# A helical minibinder against the thioesterase THEM4

The binder covers a surface near the C terminus of acyl-coenzyme A thioesterase THEM4 from Chloroflexota. Here a helix presents a largely hydrophobic face with charged and polar edges, beside a stretch of strand and loop. All structures and binding outcomes below are computational predictions, and none has been measured experimentally.

Target sequence: MSRDGAPPPRMCYGCGAENEHGLHMEFRREGDRTVCDFTPVEFTQGYPGRMHGGVVSTMIDEAMGWAVYHSKKWGTTARLAVRYRRPVDLSSRLRVEAWITNERHRLIELRAQVRDESGQLLADSEGTYMLLDPRTASMLSALARHVGREDAPEVVP

Starting binder, 85 residues: DEDDEDDEDELYRRLSRPDYRPMAISFAKEMPDISKEKFKSLVEELSEIADKDDLRRFLEGIAENAKNPEVKEYAKEALEELDKQ

The predicted pose of the binder on its target:
């Protein structure tokens, strides 16, 4: 479990440890990048042997959400644009990275990349997250602390 | 007619403040064994943060969905107290 200021939700499709149908992604910070090393599972298949493009987008969106959370903020996806450069084979081991490129008053702009073990770029993306209302963000932080995630970020209204 | 083009202020209004009842329902399912004491502590914290309408929606979700009878009863009592304010 990650305690680096970002508790995982139990049932999140991307990162939830208790969601038996989920991806079980685990994220860490590496400098200003949020990183997950991911081994595809068979139920992420689109065409035989290849990851569904929607799942690629899900991994990217999850990484971006974690990058926002690693910056001590709560946000929600407002825009996601994905370029699918090469097929993602289910036999590949993947590195998913996301980082913030710009922060405005209510918006955070991000980029993300998915690479295989050889470093080949498989997909990349630009995204925009809308910051949650400060009271909602504080409420979510309070909820996270009470479910046993005492190091959740504190957001002041 | 309304503008077909979304702008940042309209997107913020739509995206930044979700309904709190679904959050409460999810919380109740994830924390079926939360004690009354821990739940009371949460409600006290939320009362300093959320406006009354948001807190009402959260408490309604808990009152309808919590499995611990003491938590369910406390949520109903908190709703009654909130309505007196």

Binder helix 1 lies along target M130, L132 and D133, while helices 2, 3 and 4 gather around the target helix running from R135 to V147. Each round makes substitutions in the current lead, initially the starting binder, and is judged against it. Residues belong to the binder unless marked as the target's.

## Helix 1 and the turn into helix 2

Round 1 makes Y12E+P18M+Y20P, and predicted affinity increases. In helix 1, E12 keeps the tyrosine's contacts with target R106 and M130, gives up target D133, and forms a salt bridge to R106 as D9 loses its own. In the loop, M18 adds a backbone hydrogen bond to target T136, plausibly because it has the amide hydrogen that proline lacks. P20 loses the tyrosine's hydrogen bond to that threonine but stays against target M139. The credit cannot be divided, and all three substitutions pass into the current lead.

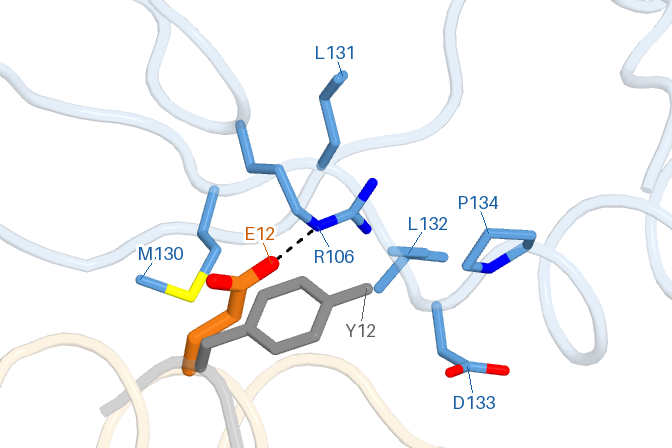
Y12E near target R106, M130 and L131 to P134, with the old side chain gray, the new one orange and target residues blue. These views use one predicted model apiece and draw its polar contacts as dashes; the text follows the consensus of the predictions, so the two can differ.

With P20Y+F58H in round 2, computed binding goes down sharply, and the model cannot place the binder reliably. P20 and F58 both lay against target M139, and F58, from helix 4, also reached target L143. The starting binder accommodated tyrosine at 20, so I suspect the more polar histidine, a poor match for that greasy pair.

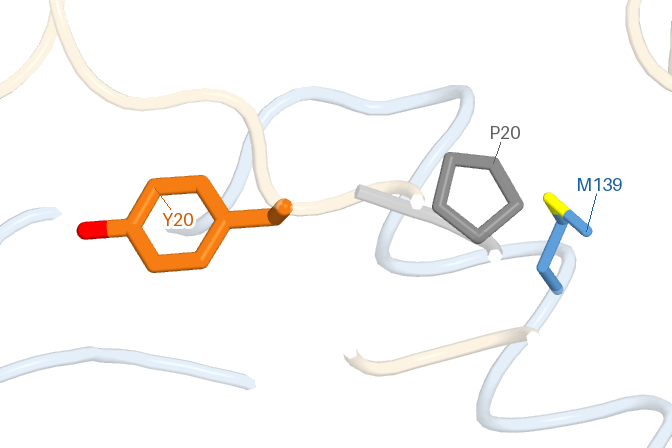
P20Y beside target M139, with the variant laid onto the earlier design's pose.

## The hydrophobic face of the target helix

Round 3, M23L+L42Y, brings a large decrease in predicted affinity. In helix 2, L23 keeps target L140 but trades target L143 for M139. In helix 3, Y42 retains the leucine's contacts with target A142, L143 and H146 and adds a hydrogen bond to the backbone of target M139. However, F27 loses target V147 and F58 loses target L143, suggesting that the larger ring pushes its neighbours off the surface.

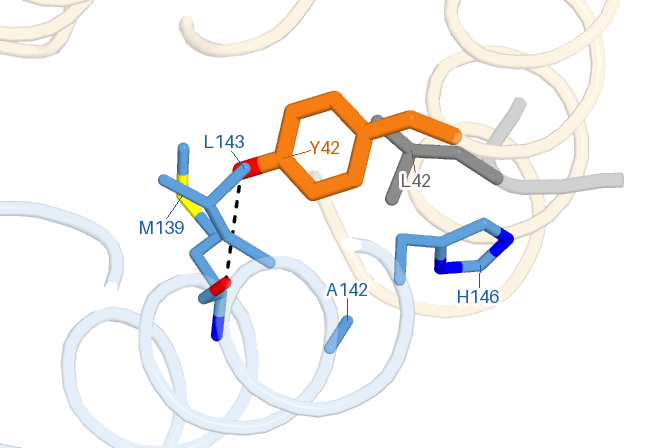
L42Y among target M139, A142, L143 and H146.

Round 4 tries L11Q+E12K+L46N. Computed binding goes down steeply, leaving no trustworthy docking to inspect. L11 only grazed target M130, but E12 was paired with target R106, which a lysine would be expected to repel. Asparagine at 46 also puts a polar amide where leucine covered target M139. Either could account for the loss.

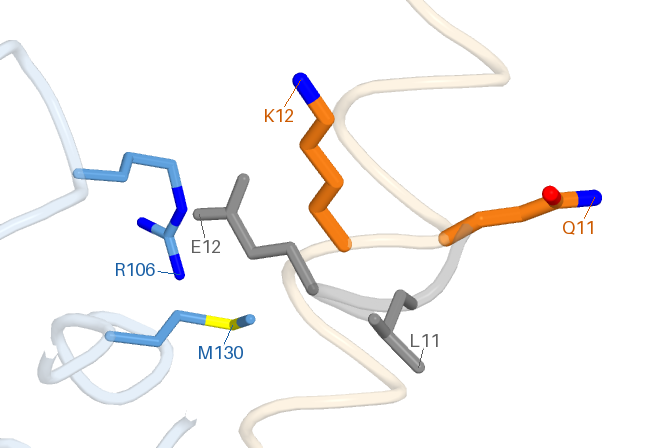
E12K and L11Q with target R106 and M130.

For M31D+L42Q+A50Y in round 5, predicted affinity decreases greatly, and the binder's position is again uncertain. M31, in the loop after helix 2, rested on target V147, and L42 on target A142, L143 and H146, so mostly nonpolar contacts are handed to a charged and a polar side chain. A50, at the fringe of target M139, may also lack room for a tyrosine.

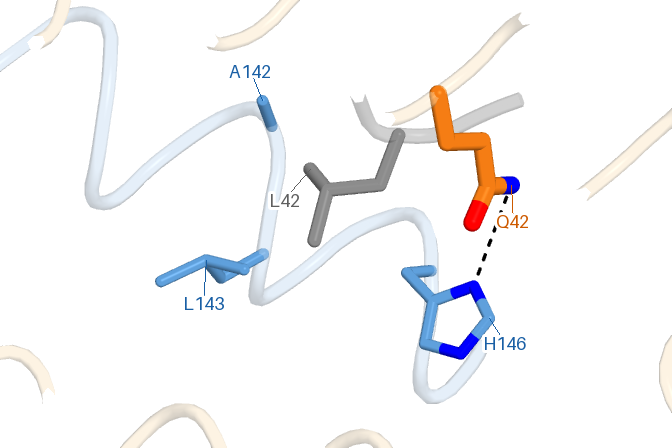
L42Q with target A142, L143 and H146.

L15A+M23Q, in round 6, sends computed binding down a long way. L15 sat against target A78, whereas alanine only skims target T76 and M130. Q23 gives up the methionine's hold on target L140 and L143, keeping just faint contact with target T136 and L140. Both changes remove hydrophobic surface, which may matter for the binder's own fold as well as the interface.

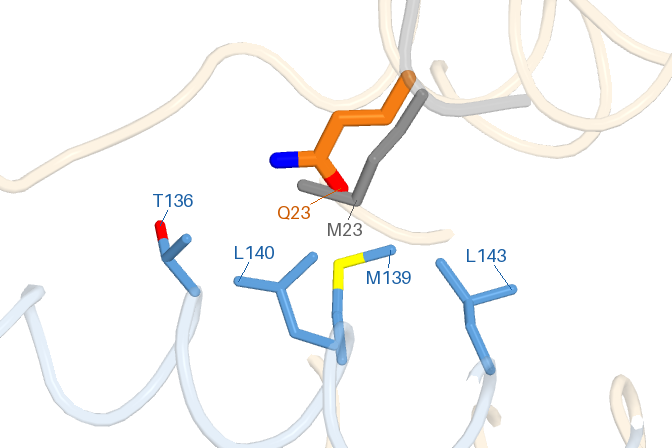
M23Q facing target T136, M139, L140 and L143.

Round 7 introduces E8P+M31F+L46F, and predicted affinity decreases markedly. F31 adds target R10 to the existing contact with target V147, and F46 spreads from target M139 onto A142 and L143. Meanwhile M23 loses target L140 and F58 loses target M139, so the new rings may be displacing established contacts. Position 8 is marginal to the interface before and after, though proline could disturb helix 1.

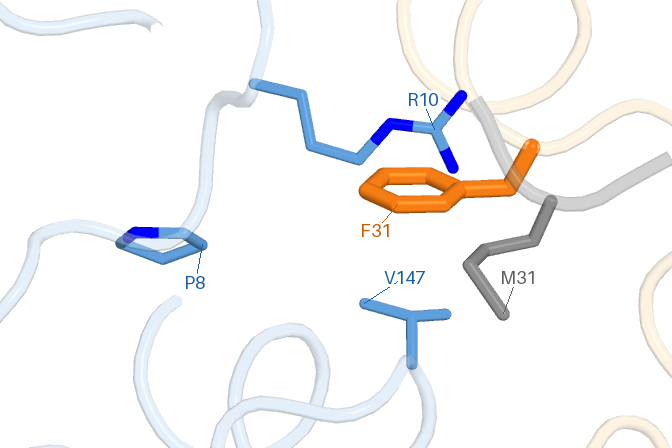
M31F near target P8, R10 and V147.

Computed binding goes down with E45D+L46F in round 8, though less severely. The shorter D45 loses the glutamate's salt bridge to target R145 and its contact with target A142, keeping only target H146. F46 spreads as before, F58 again loses target M139, and L42 comes off target A142. That recurring effect on F58 suggests phenylalanine is too bulky at 46. The round 1 design remains the current lead.

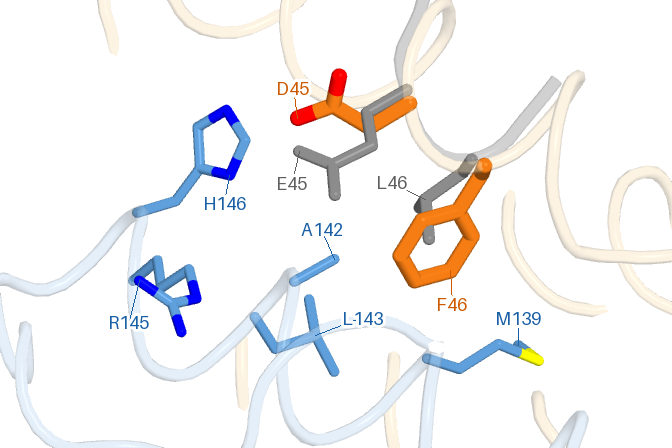
E45D and L46F along target M139, A142, L143, R145 and H146.

## The loop after helix 2 and the rim

Round 9 pairs M23L+M31H, and predicted affinity is essentially unchanged. L23 meets target L140 and L143 just as methionine did, while H31 keeps target V147 and adds target R10. Since leucine is tolerated at 23 here, L42Y becomes the likelier cause of the loss in round 3. The current lead is retained.

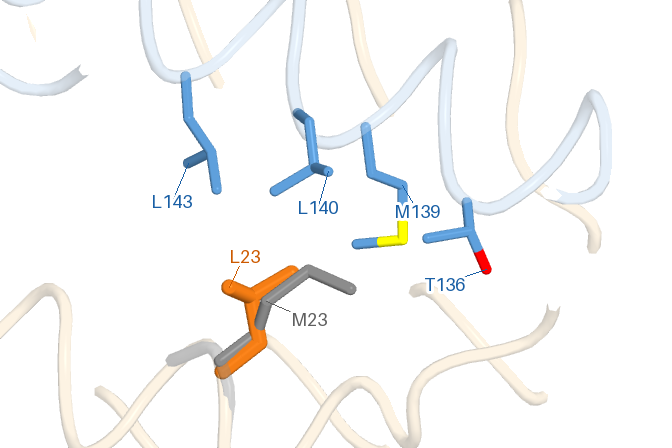
M23L facing target T136, M139, L140 and L143.

With S16G+M31N+S41K in round 10, computed binding holds about level, so nothing is carried forward. G16 loses the serine's packing against target L132 and D133 but preserves the backbone-to-backbone hydrogen bond with D133, which needs no side chain. N31 only brushes target V147, and K41 gives up the serine's hydrogen bond to target H146. These side-chain contacts appear dispensable, although a new salt bridge from E8 to target R104 may offset their loss.

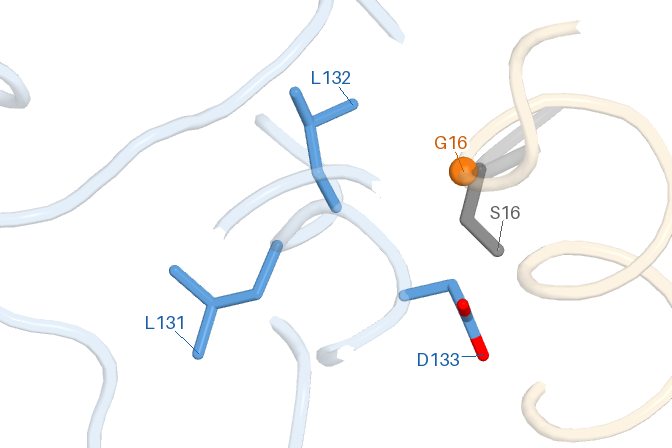
S16G beside target L131, L132 and D133.

Round 11 makes P22L+M31Q, and computed binding goes up. Q31 lies against target V147 as methionine did, and position 22 has no lasting target contact with either side chain, so the local contacts do not explain the gain. Elsewhere, M23 picks up target T136 and A50 settles onto target M139. Replacing a proline may let helix 2 sit more favorably, but neither substitution is tested alone. This design becomes the current lead.

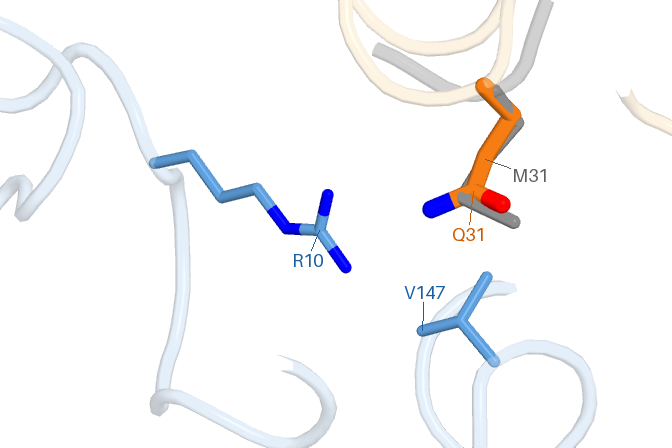
M31Q with target R10 and V147.

## The flanks of the hydrophobic face

Predicted affinity stays about the same for E12Q+L42I+E45D in round 12. E12 has no salt bridge in the current lead, and glutamine preserves its contact with target M130. I42 keeps target H146 but loses target A142 and L143, while D45 exchanges target A142 and the R145 salt bridge for a hydrogen bond to target H146. E30 gains a hydrogen bond to the backbone of target M11, perhaps compensating. The variant is set aside, but its tolerance of D45 points toward L46F as the problem in round 8.

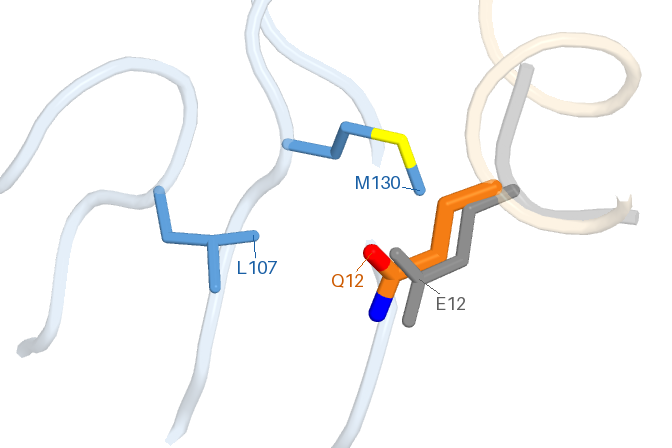
E12Q near target L107 and M130.

Round 13, L15V+M23V+D51V, leaves computed binding roughly where it was, and the current lead stands. L15 now only skims target T76 and L132, and valine loses even that. V23 makes light contact with target M139, L140 and L143, where methionine lay firmly on target T136, M139 and L143. In the loop after helix 3, V51 replaces a salt bridge to target R135 with simple packing. At 15 and 23, keeping some hydrophobic bulk may matter more than reach.

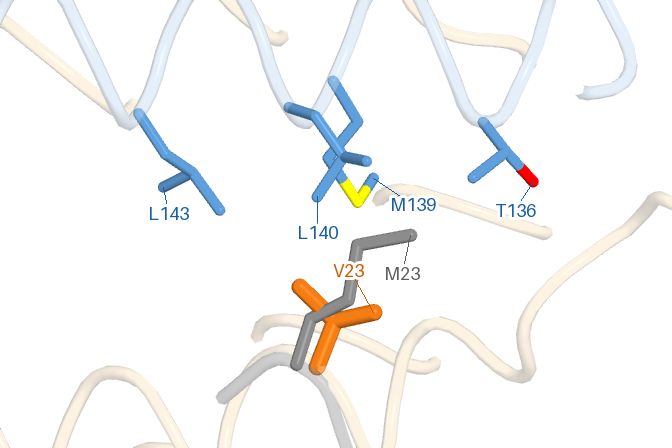
M23V facing target T136, M139, L140 and L143.

In round 14, L15A+K38Q+E45W, predicted affinity decreases substantially. W45 gives up the salt bridge to target R145 and spreads over target M139, A142, L143 and H146. Q38, replacing a lysine that grazed target H146, hydrogen bonds to the backbone of target V147, while A15 remains peripheral. The whole binder shifts: E12 leaves target M130, and S16 loses its backbone bond to target D133. The tryptophan may be levering helix 1 out of place, though L15A also featured in the large loss of round 6.

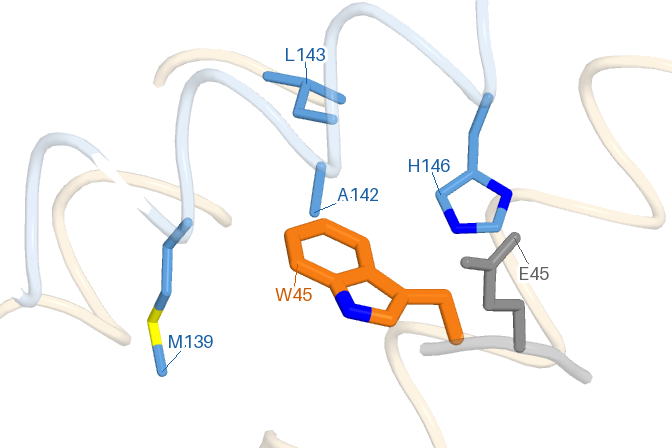
E45W against target M139, A142, L143 and H146, with the old binder laid onto the new pose.

Round 15 tries P20Y+E45N+D54N, and computed binding goes down heavily. Y20 stays on target M139 and regains its hydrogen bond to target T136, but M18 loses its backbone bond to that threonine and M23 loses contact with it. N45 and, in helix 4, N54 make no persistent target contact, so the salt bridges to target R145 and R135 both vanish. Rounds 12 and 13 each tolerated losing a bridge, so the cost may come from neutralizing both acids together, from the tyrosine, or from both.

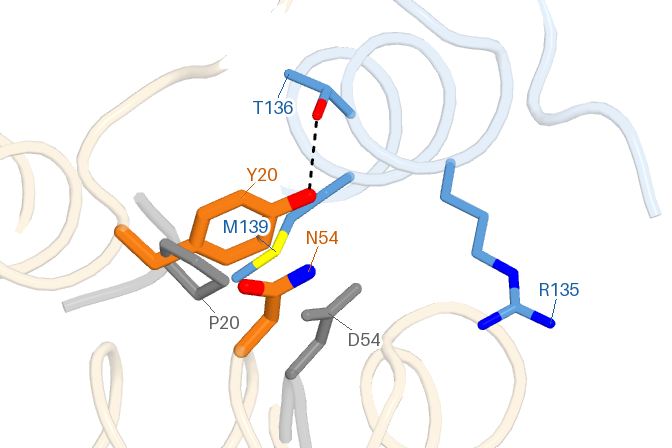
P20Y and D54N with target R135, T136 and M139.

## The interface as a whole

The best design is that of round 11, carrying Y12E+P18M+Y20P+P22L+M31Q. Its predicted affinity is far higher than the starting binder's, and its interface is modelled with confidence.

Final sequence: DEDDEDDEDELERRLSRMDPRLMAISFAKEQPDISKEKFKSLVEELSEIADKDDLRRFLEGIAENAKNPEVKEYAKEALEELDKQ

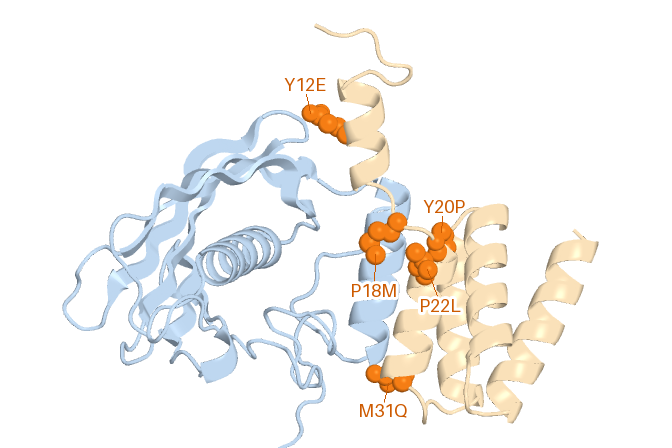
The whole final complex, with the target pale blue, the binder pale orange and side chains that differ from the start as orange spheres.

The predictions favor a close hydrophobic cover over target M139, A142, L143 and V147, supplied by P20, M23, F27, L42, L46 and F58. Aliphatic side chains suit 23, 42 and 46, with some latitude at 23 and 42, while 27 and 58 carry the aromatic rings. Around this core, the favored design has backbone hydrogen bonds from S16 to target D133, M18 to target T136 and E30 to target R10. It also sets acids against the flanking arginines, with E45 at target R145 and D51 and D54 at target R135. Position 31 accepts neutral polar side chains, and position 12 takes glutamate or glutamine.

Because substitutions always came in groups, the cautions are inferences. The predictions disfavor designs with polar residues at 23, 42, 46 or 58, large rings at 42, 45 or 46, lysine at 12, alanine at 15, tyrosine restored at 20, or several rim acids neutralized together. Above all, they favor preserving the fit of the existing core over a bigger side chain that gains contacts at its neighbours' expense.